The target was UspA, a universal stress protein from Roseateles, or possibly one domain of it. Its site comprised an exposed strand edge, a neighbouring hydrophobic helix face and a rim rich in arginine.

Target sequence: MYAKILVPVDGSPTSNAGLAEAIRLAKLSGGEIQLLHALDLQAFAMMSSAGLGITPDNFEQIRGAGRKVLDDAAAQVTAAGIAVTTQLSESLASRVSDLVTEACRAWGGEVIVLGTHGRRGFSRALLGSDAELIVRYAEVPVLLVRGPKVD

Starting minibinder, 70 residues: SKFKKFLKLIKKFAEERAKENEDVTVAIEVEEYEEDGKKIYEIEVKFSGANKFYLLLFFKEDEEEEEEEQ

Backbone model:
Amino acid sequence: MYAKILVPVDGSPTSNAGLAEAIRLAKLSGGEIQLLHALDLQAFAMMSSAGLGITPDNFEQIRGAGRKVLDDAAAQVTAAGIAVTTQLSESLASRVSDLVTEACRAWGGEVIVLGTHGRRGFSRALLGSDAELIVRYAEVPVLLVRGPKVD
Amino acid sequence: SKFKKFLKLIKKFAEERAKENEDVTVAIEVEEYEEDGKKIYEIEVKFSGANKFYLLLFFKEDEEEEEEEQ
């Protein structure tokens, strides 16, 4: 039974659509959710390249924003009556797809649920590179949810 | 097989999801192919009606597991 559900989240409407479907799946399977968020270390690198002093306070602000994404998502899962755990990824060296597949393996996840933008149609060939790599390298089923229309 | 059990879950999920909206129909299409020595099942679930949306699922199976015993 596909009861351990890994859900990458970033606070966007797209990732929220994925989370909503994961909650529905967890209710049906009697499952639990692990939320994964990767810190936006691009912003950290940009501050460094601009000559700004990089301080522990600057890093903690980035970490705090990432924690809030997870806390907000976890509140939604908890409000739905579903057990939730969170993981904040701070790795600088890894692609998002590597972070997702490794987190799934380490936790013992049984399915990965992602929100994605629908492009023309909804096929594997039209996925963004992170989603395509997750599909290619995941060791468990992957469920993609077409996110809100962007107009 | 593991795939059959997965597909049964997805069909149930789709049916329950469709009940949330009046006049929604569900179409499920399954395609299979090979990649990196594994059989891939691609499942497309289309919900028609007022709030049209799609699910796309990928299930992988090793070739030696094609003749699943349960």

All structures and outcomes here were computed rather than measured, and real binding may differ. Each variant was made from the best design so far, the incumbent, and its edits were carried forward only if predicted binding improved.

## Variant 1: F13L, E35D, L57V, F58I

Following these four edits, the binder was predicted to bind about as tightly as the starting design. L13 still lay against target R24, L25 and L28, and V57 against target L143. D35 lost the salt bridges to target R124 and R136, while I58 kept target V135 but released R124 and L144. New packing by binder I10 and E16 may have offset the losses.

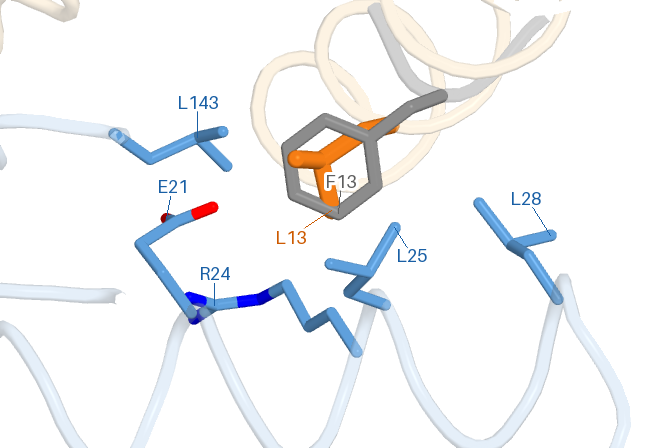
F13L beside target E21, R24, L25, L28 and L143, with the old side chain gray, the new one orange and target residues blue. These views use one predicted model apiece and draw its polar contacts as dashes; the discussion ignores those that don't recur across predictions.

## Variant 2: E16H

In the computational screen, E16H was predicted to leave binding essentially unchanged. The histidine, on the binder's first helix, settled against target L28, which the glutamate had only grazed. Binder L9 lost that same leucine, suggesting an even exchange.

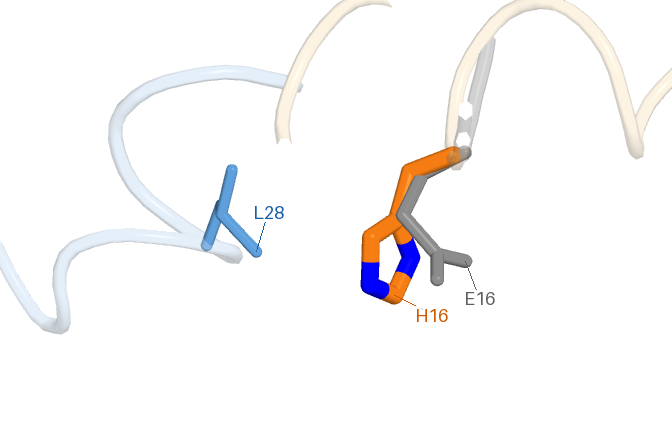
E16H beside target L28.

## Variant 3: F6L, E20D, L56A, F58I

This variant's predicted affinity sank far below the incumbent's. L6 kept its partners, and D20 its salt bridge to target R24. On the binder's third strand, which paired with the target's edge, A56 and I58 retained their backbone hydrogen bonds, but both side chains left target L144. Thinning both together may have been costly, although no edit was isolated.

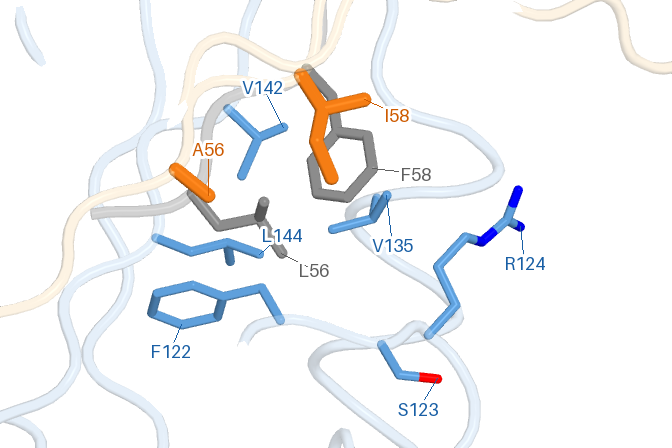
F58I and L56A among target F122, R124, V135 and L144.

## Variant 4: R17Q

Following R17Q, the binder was expected to bind far less tightly. The helical arginine had rested on target E21 and R24 and formed a salt bridge with E21. Glutamine offered only a hydrogen bond to E21. Lost packing and charge pairing apparently outweighed any relief of repulsion from target R24.

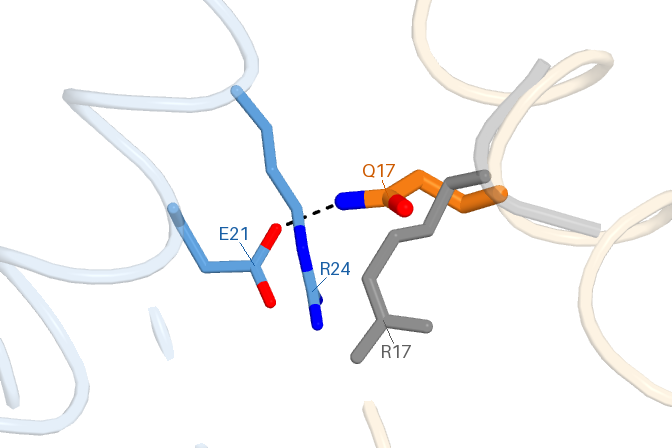
R17Q beside target E21 and R24.

## Variant 5: E16D, Y33S, E42K, F58Y

Together, these edits were predicted to weaken binding. D16 remained peripheral, and the losses converged on target R124: S33 gave up a hydrogen bond to it, Y58 no longer lay against it, and binder E35 lost its salt bridge. Releasing this arginine plausibly contributed, but no single edit could be blamed.

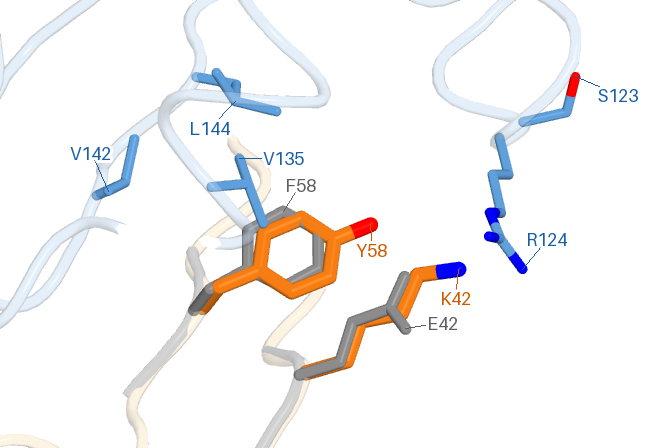
F58Y and E42K near target S123, R124, V135 and L144.

## Variant 6: K46I

The K46I variant's computed affinity stayed about level with the incumbent's. Neither side chain at this second-strand position made lasting contact with the target, which probably explained the indifference to losing a charge.

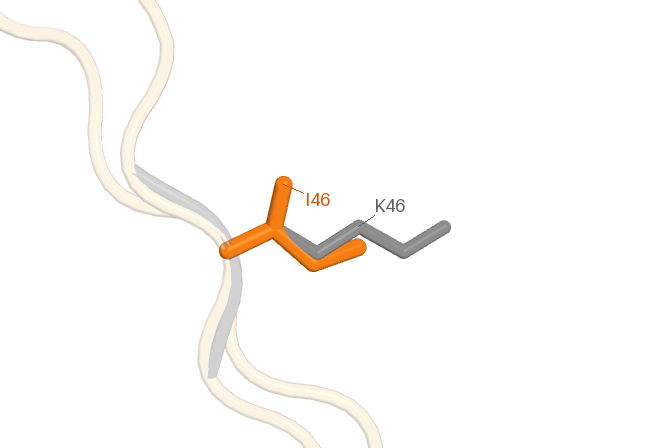
K46I, with no target residue near enough to draw.

## Variant 7: R17H, F53L, Y54P, L55I

Following these edits, the binder was predicted to bind more tightly, and it became the incumbent with all four retained. H17 hydrogen-bonded to target E21 and R24 and still rested on R24, without setting arginine against arginine. In the binder's loop, L53 moved from target E21 to R146, and P54 traded the tyrosine's packing on target F122 and R146 for a backbone hydrogen bond to R146. I55 touched target E21 and L143, where leucine had touched L143 and V145. The gain could be assigned only to the set.

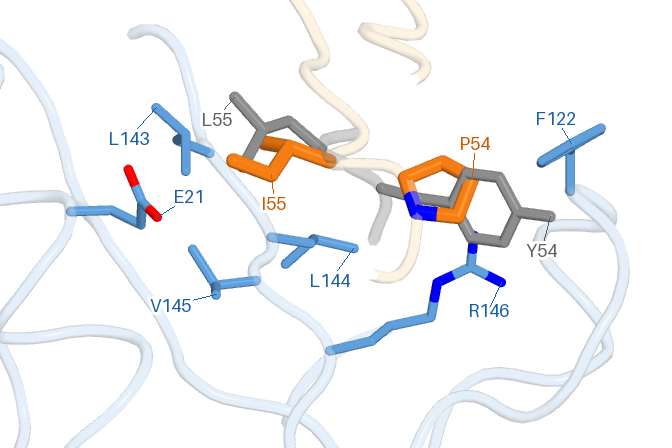
L55I and Y54P near target E21, F122, L143, V145 and R146.

## Variant 8: F6Y

The screen predicted that F6Y would weaken binding. Both rings lay against target Y2 and P141, so the local contacts did not explain the result. The hydroxyl may have suited this nonpolar patch poorly; elsewhere, binder F13 and E16 lost contact with target L143 and R24, respectively.

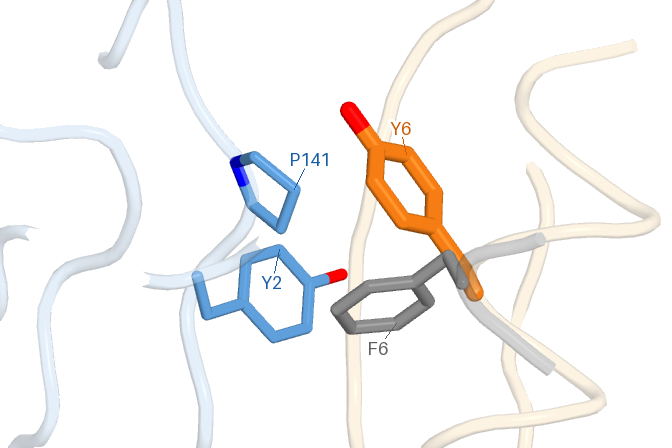
F6Y beside target Y2 and P141.

## Variant 9: K12R, F13L, E35K, F58I

This variant's modelled affinity fell below the incumbent's. R12 gained target L28, but L13 exchanged target L25 and L143 for L28, and I58 left target R124 and L144. K35 replaced salt bridges to target R124 and R136 with a positive charge near R124. Repulsion and reduced packing were both plausible causes.

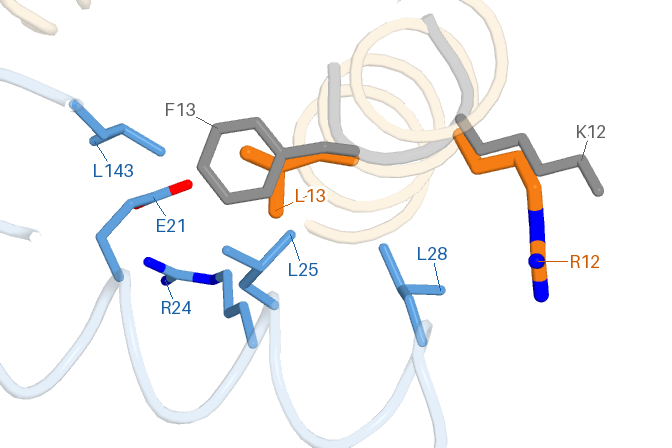
F13L and K12R near target R24, L25, L28 and L143.

## Variant 10: E35D

Following E35D, the binder was expected to hold the target about as tightly as before. The shorter acid on the first strand kept the salt bridge to target R136 but lost that to R124. Bridging both arginines therefore appeared dispensable.

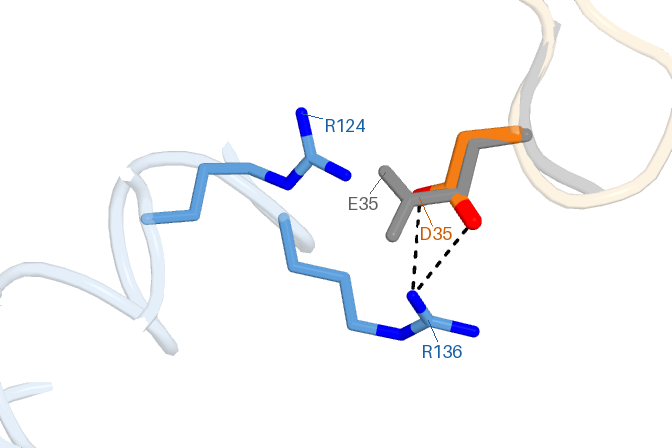
E35D beside target R124 and R136.

## Variant 11: I55R

I55R was predicted to weaken binding greatly. Isoleucine had sat against target E21 and L143, whereas arginine lay along target F122 and R146. Despite a new backbone hydrogen bond to R146, it vacated a hydrophobic contact and brought like charges together, probably a poor exchange.

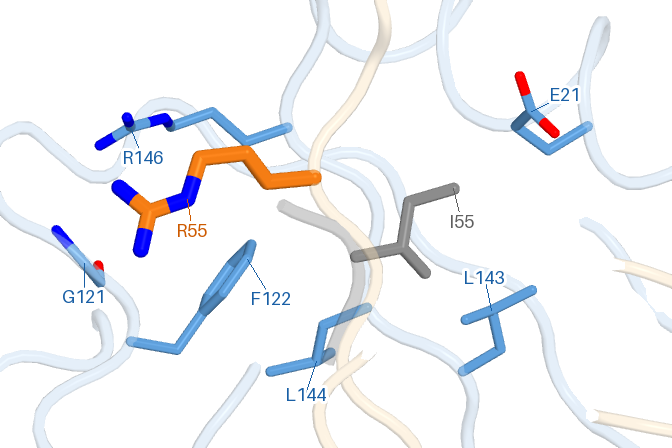
I55R among target E21, F122, L143 and R146.

## Variant 12: L56Q

The L56Q variant's predicted affinity remained near the incumbent's. The backbone hydrogen bond to target L144 survived, and glutamine added a hydrogen bond to target R146. Leucine had made no steady side-chain contact in this incumbent, so there was presumably little to lose.

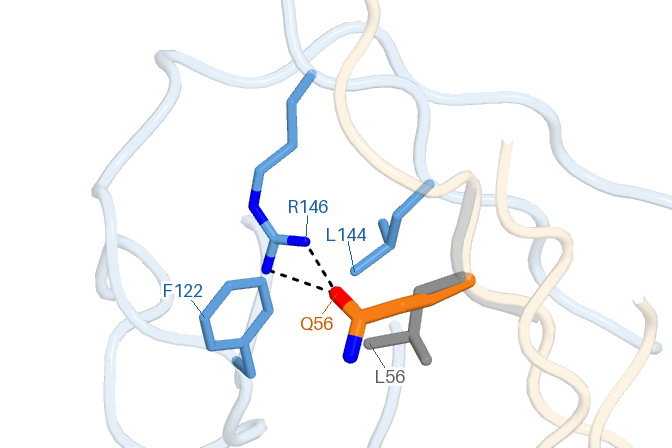
L56Q beside target F122, L144 and R146.

## Variant 13: F58L

Following F58L, the binder was predicted to bind less tightly. Leucine preserved the backbone hydrogen bond to target V142 and the packing on V135, but no longer reached R124 or L144. This single edit suggested that the broad ring filled the site better, although variant 1 had tolerated isoleucine alongside other edits.

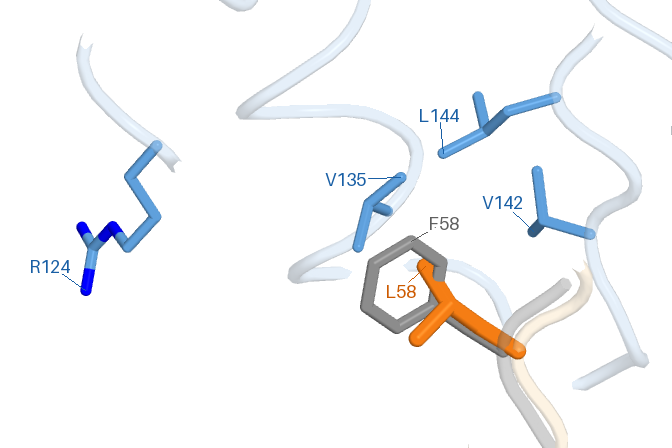
F58L among target R124, V135, V142 and L144.

## Variant 14: F6Y, F13L, Y33F, L56F

In the screen, this combination was predicted to weaken binding. Y6 lost target Y2, and L13 exchanged target L25 for L28. F33 only brushed the target, and F56 kept its backbone hydrogen bond without adding packing. F6Y, already unfavorable alone, was a likely contributor.

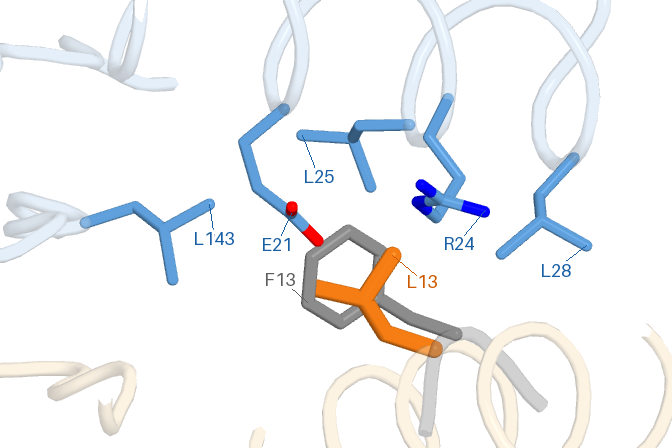
F13L near target E21, R24, L25, L28 and L143.

## Variant 15: E44R

The E44R variant's computed affinity roughly matched the incumbent's. Glutamate on the second strand had made no lasting contact, whereas arginine hydrogen-bonded to the backbone of target F122. That bond may have done little more than replace one to water.

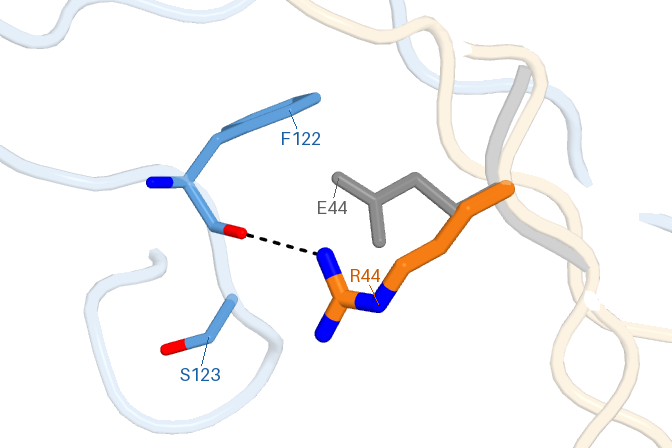
E44R beside target F122 and S123.

## Variant 16: L57I

Following L57I, the binder was predicted to bind more tightly, and the edit was kept. Both isomers lay against target L143, and binder I55 lost its contact there, so the contacts did not explain the gain. Isoleucine's β-branched side chain favors strands and may have steadied this one. Valine, also β-branched but smaller, had brought no net gain among the edits of variant 1.

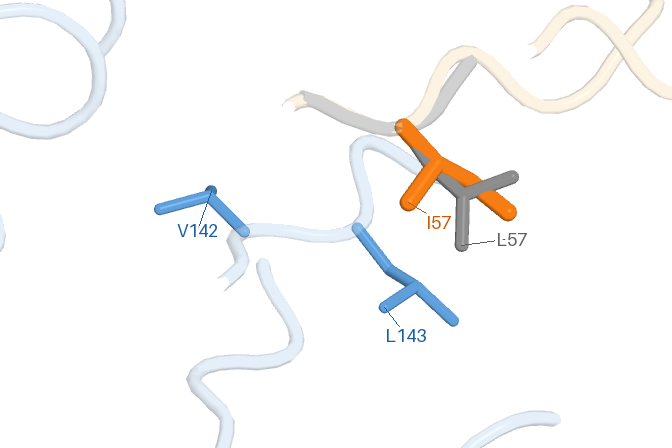
L57I beside target V142 and L143.

## The resulting design

The best design overall was variant 16, which carried R17H, F53L, Y54P, L55I and L57I and was predicted to bind more tightly than the start.

Final sequence: SKFKKFLKLIKKFAEEHAKENEDVTVAIEVEEYEEDGKKIYEIEVKFSGANKLPILIFFKEDEEEEEEEQ

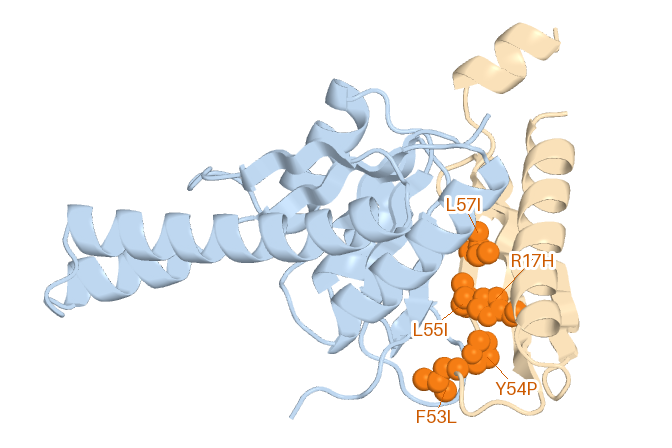
The final complex, with the target pale blue, the binder pale orange and side chains that differ from the start as orange spheres.

The predictions favored a binder that paired a strand with target V142 and L144 through the backbone of its positions 58 and 56. Along that strand, they preferred phenylalanine at 58, isoleucine at 57 and an aliphatic residue at 55, while 56 accepted leucine or glutamine. On the binder's helix, F6 covered target Y2 and P141, and L9 and F13 covered the hydrophobic helix face. Binder position 17 appeared to need a polar side chain engaging both target E21 and R24, as histidine did in the company of binder L53, P54 and I55. Acids at binder positions 20, 35 and 36 complemented the arginine rim, though not every salt bridge was required.

The predictions argued most strongly against arginine at binder position 55 and glutamine at 17, and also against tyrosine at 6 and leucine at 58. Shrinking 56 and 58 together, or placing a positive charge at 35, looked unfavorable too, but only on the evidence of combined edits.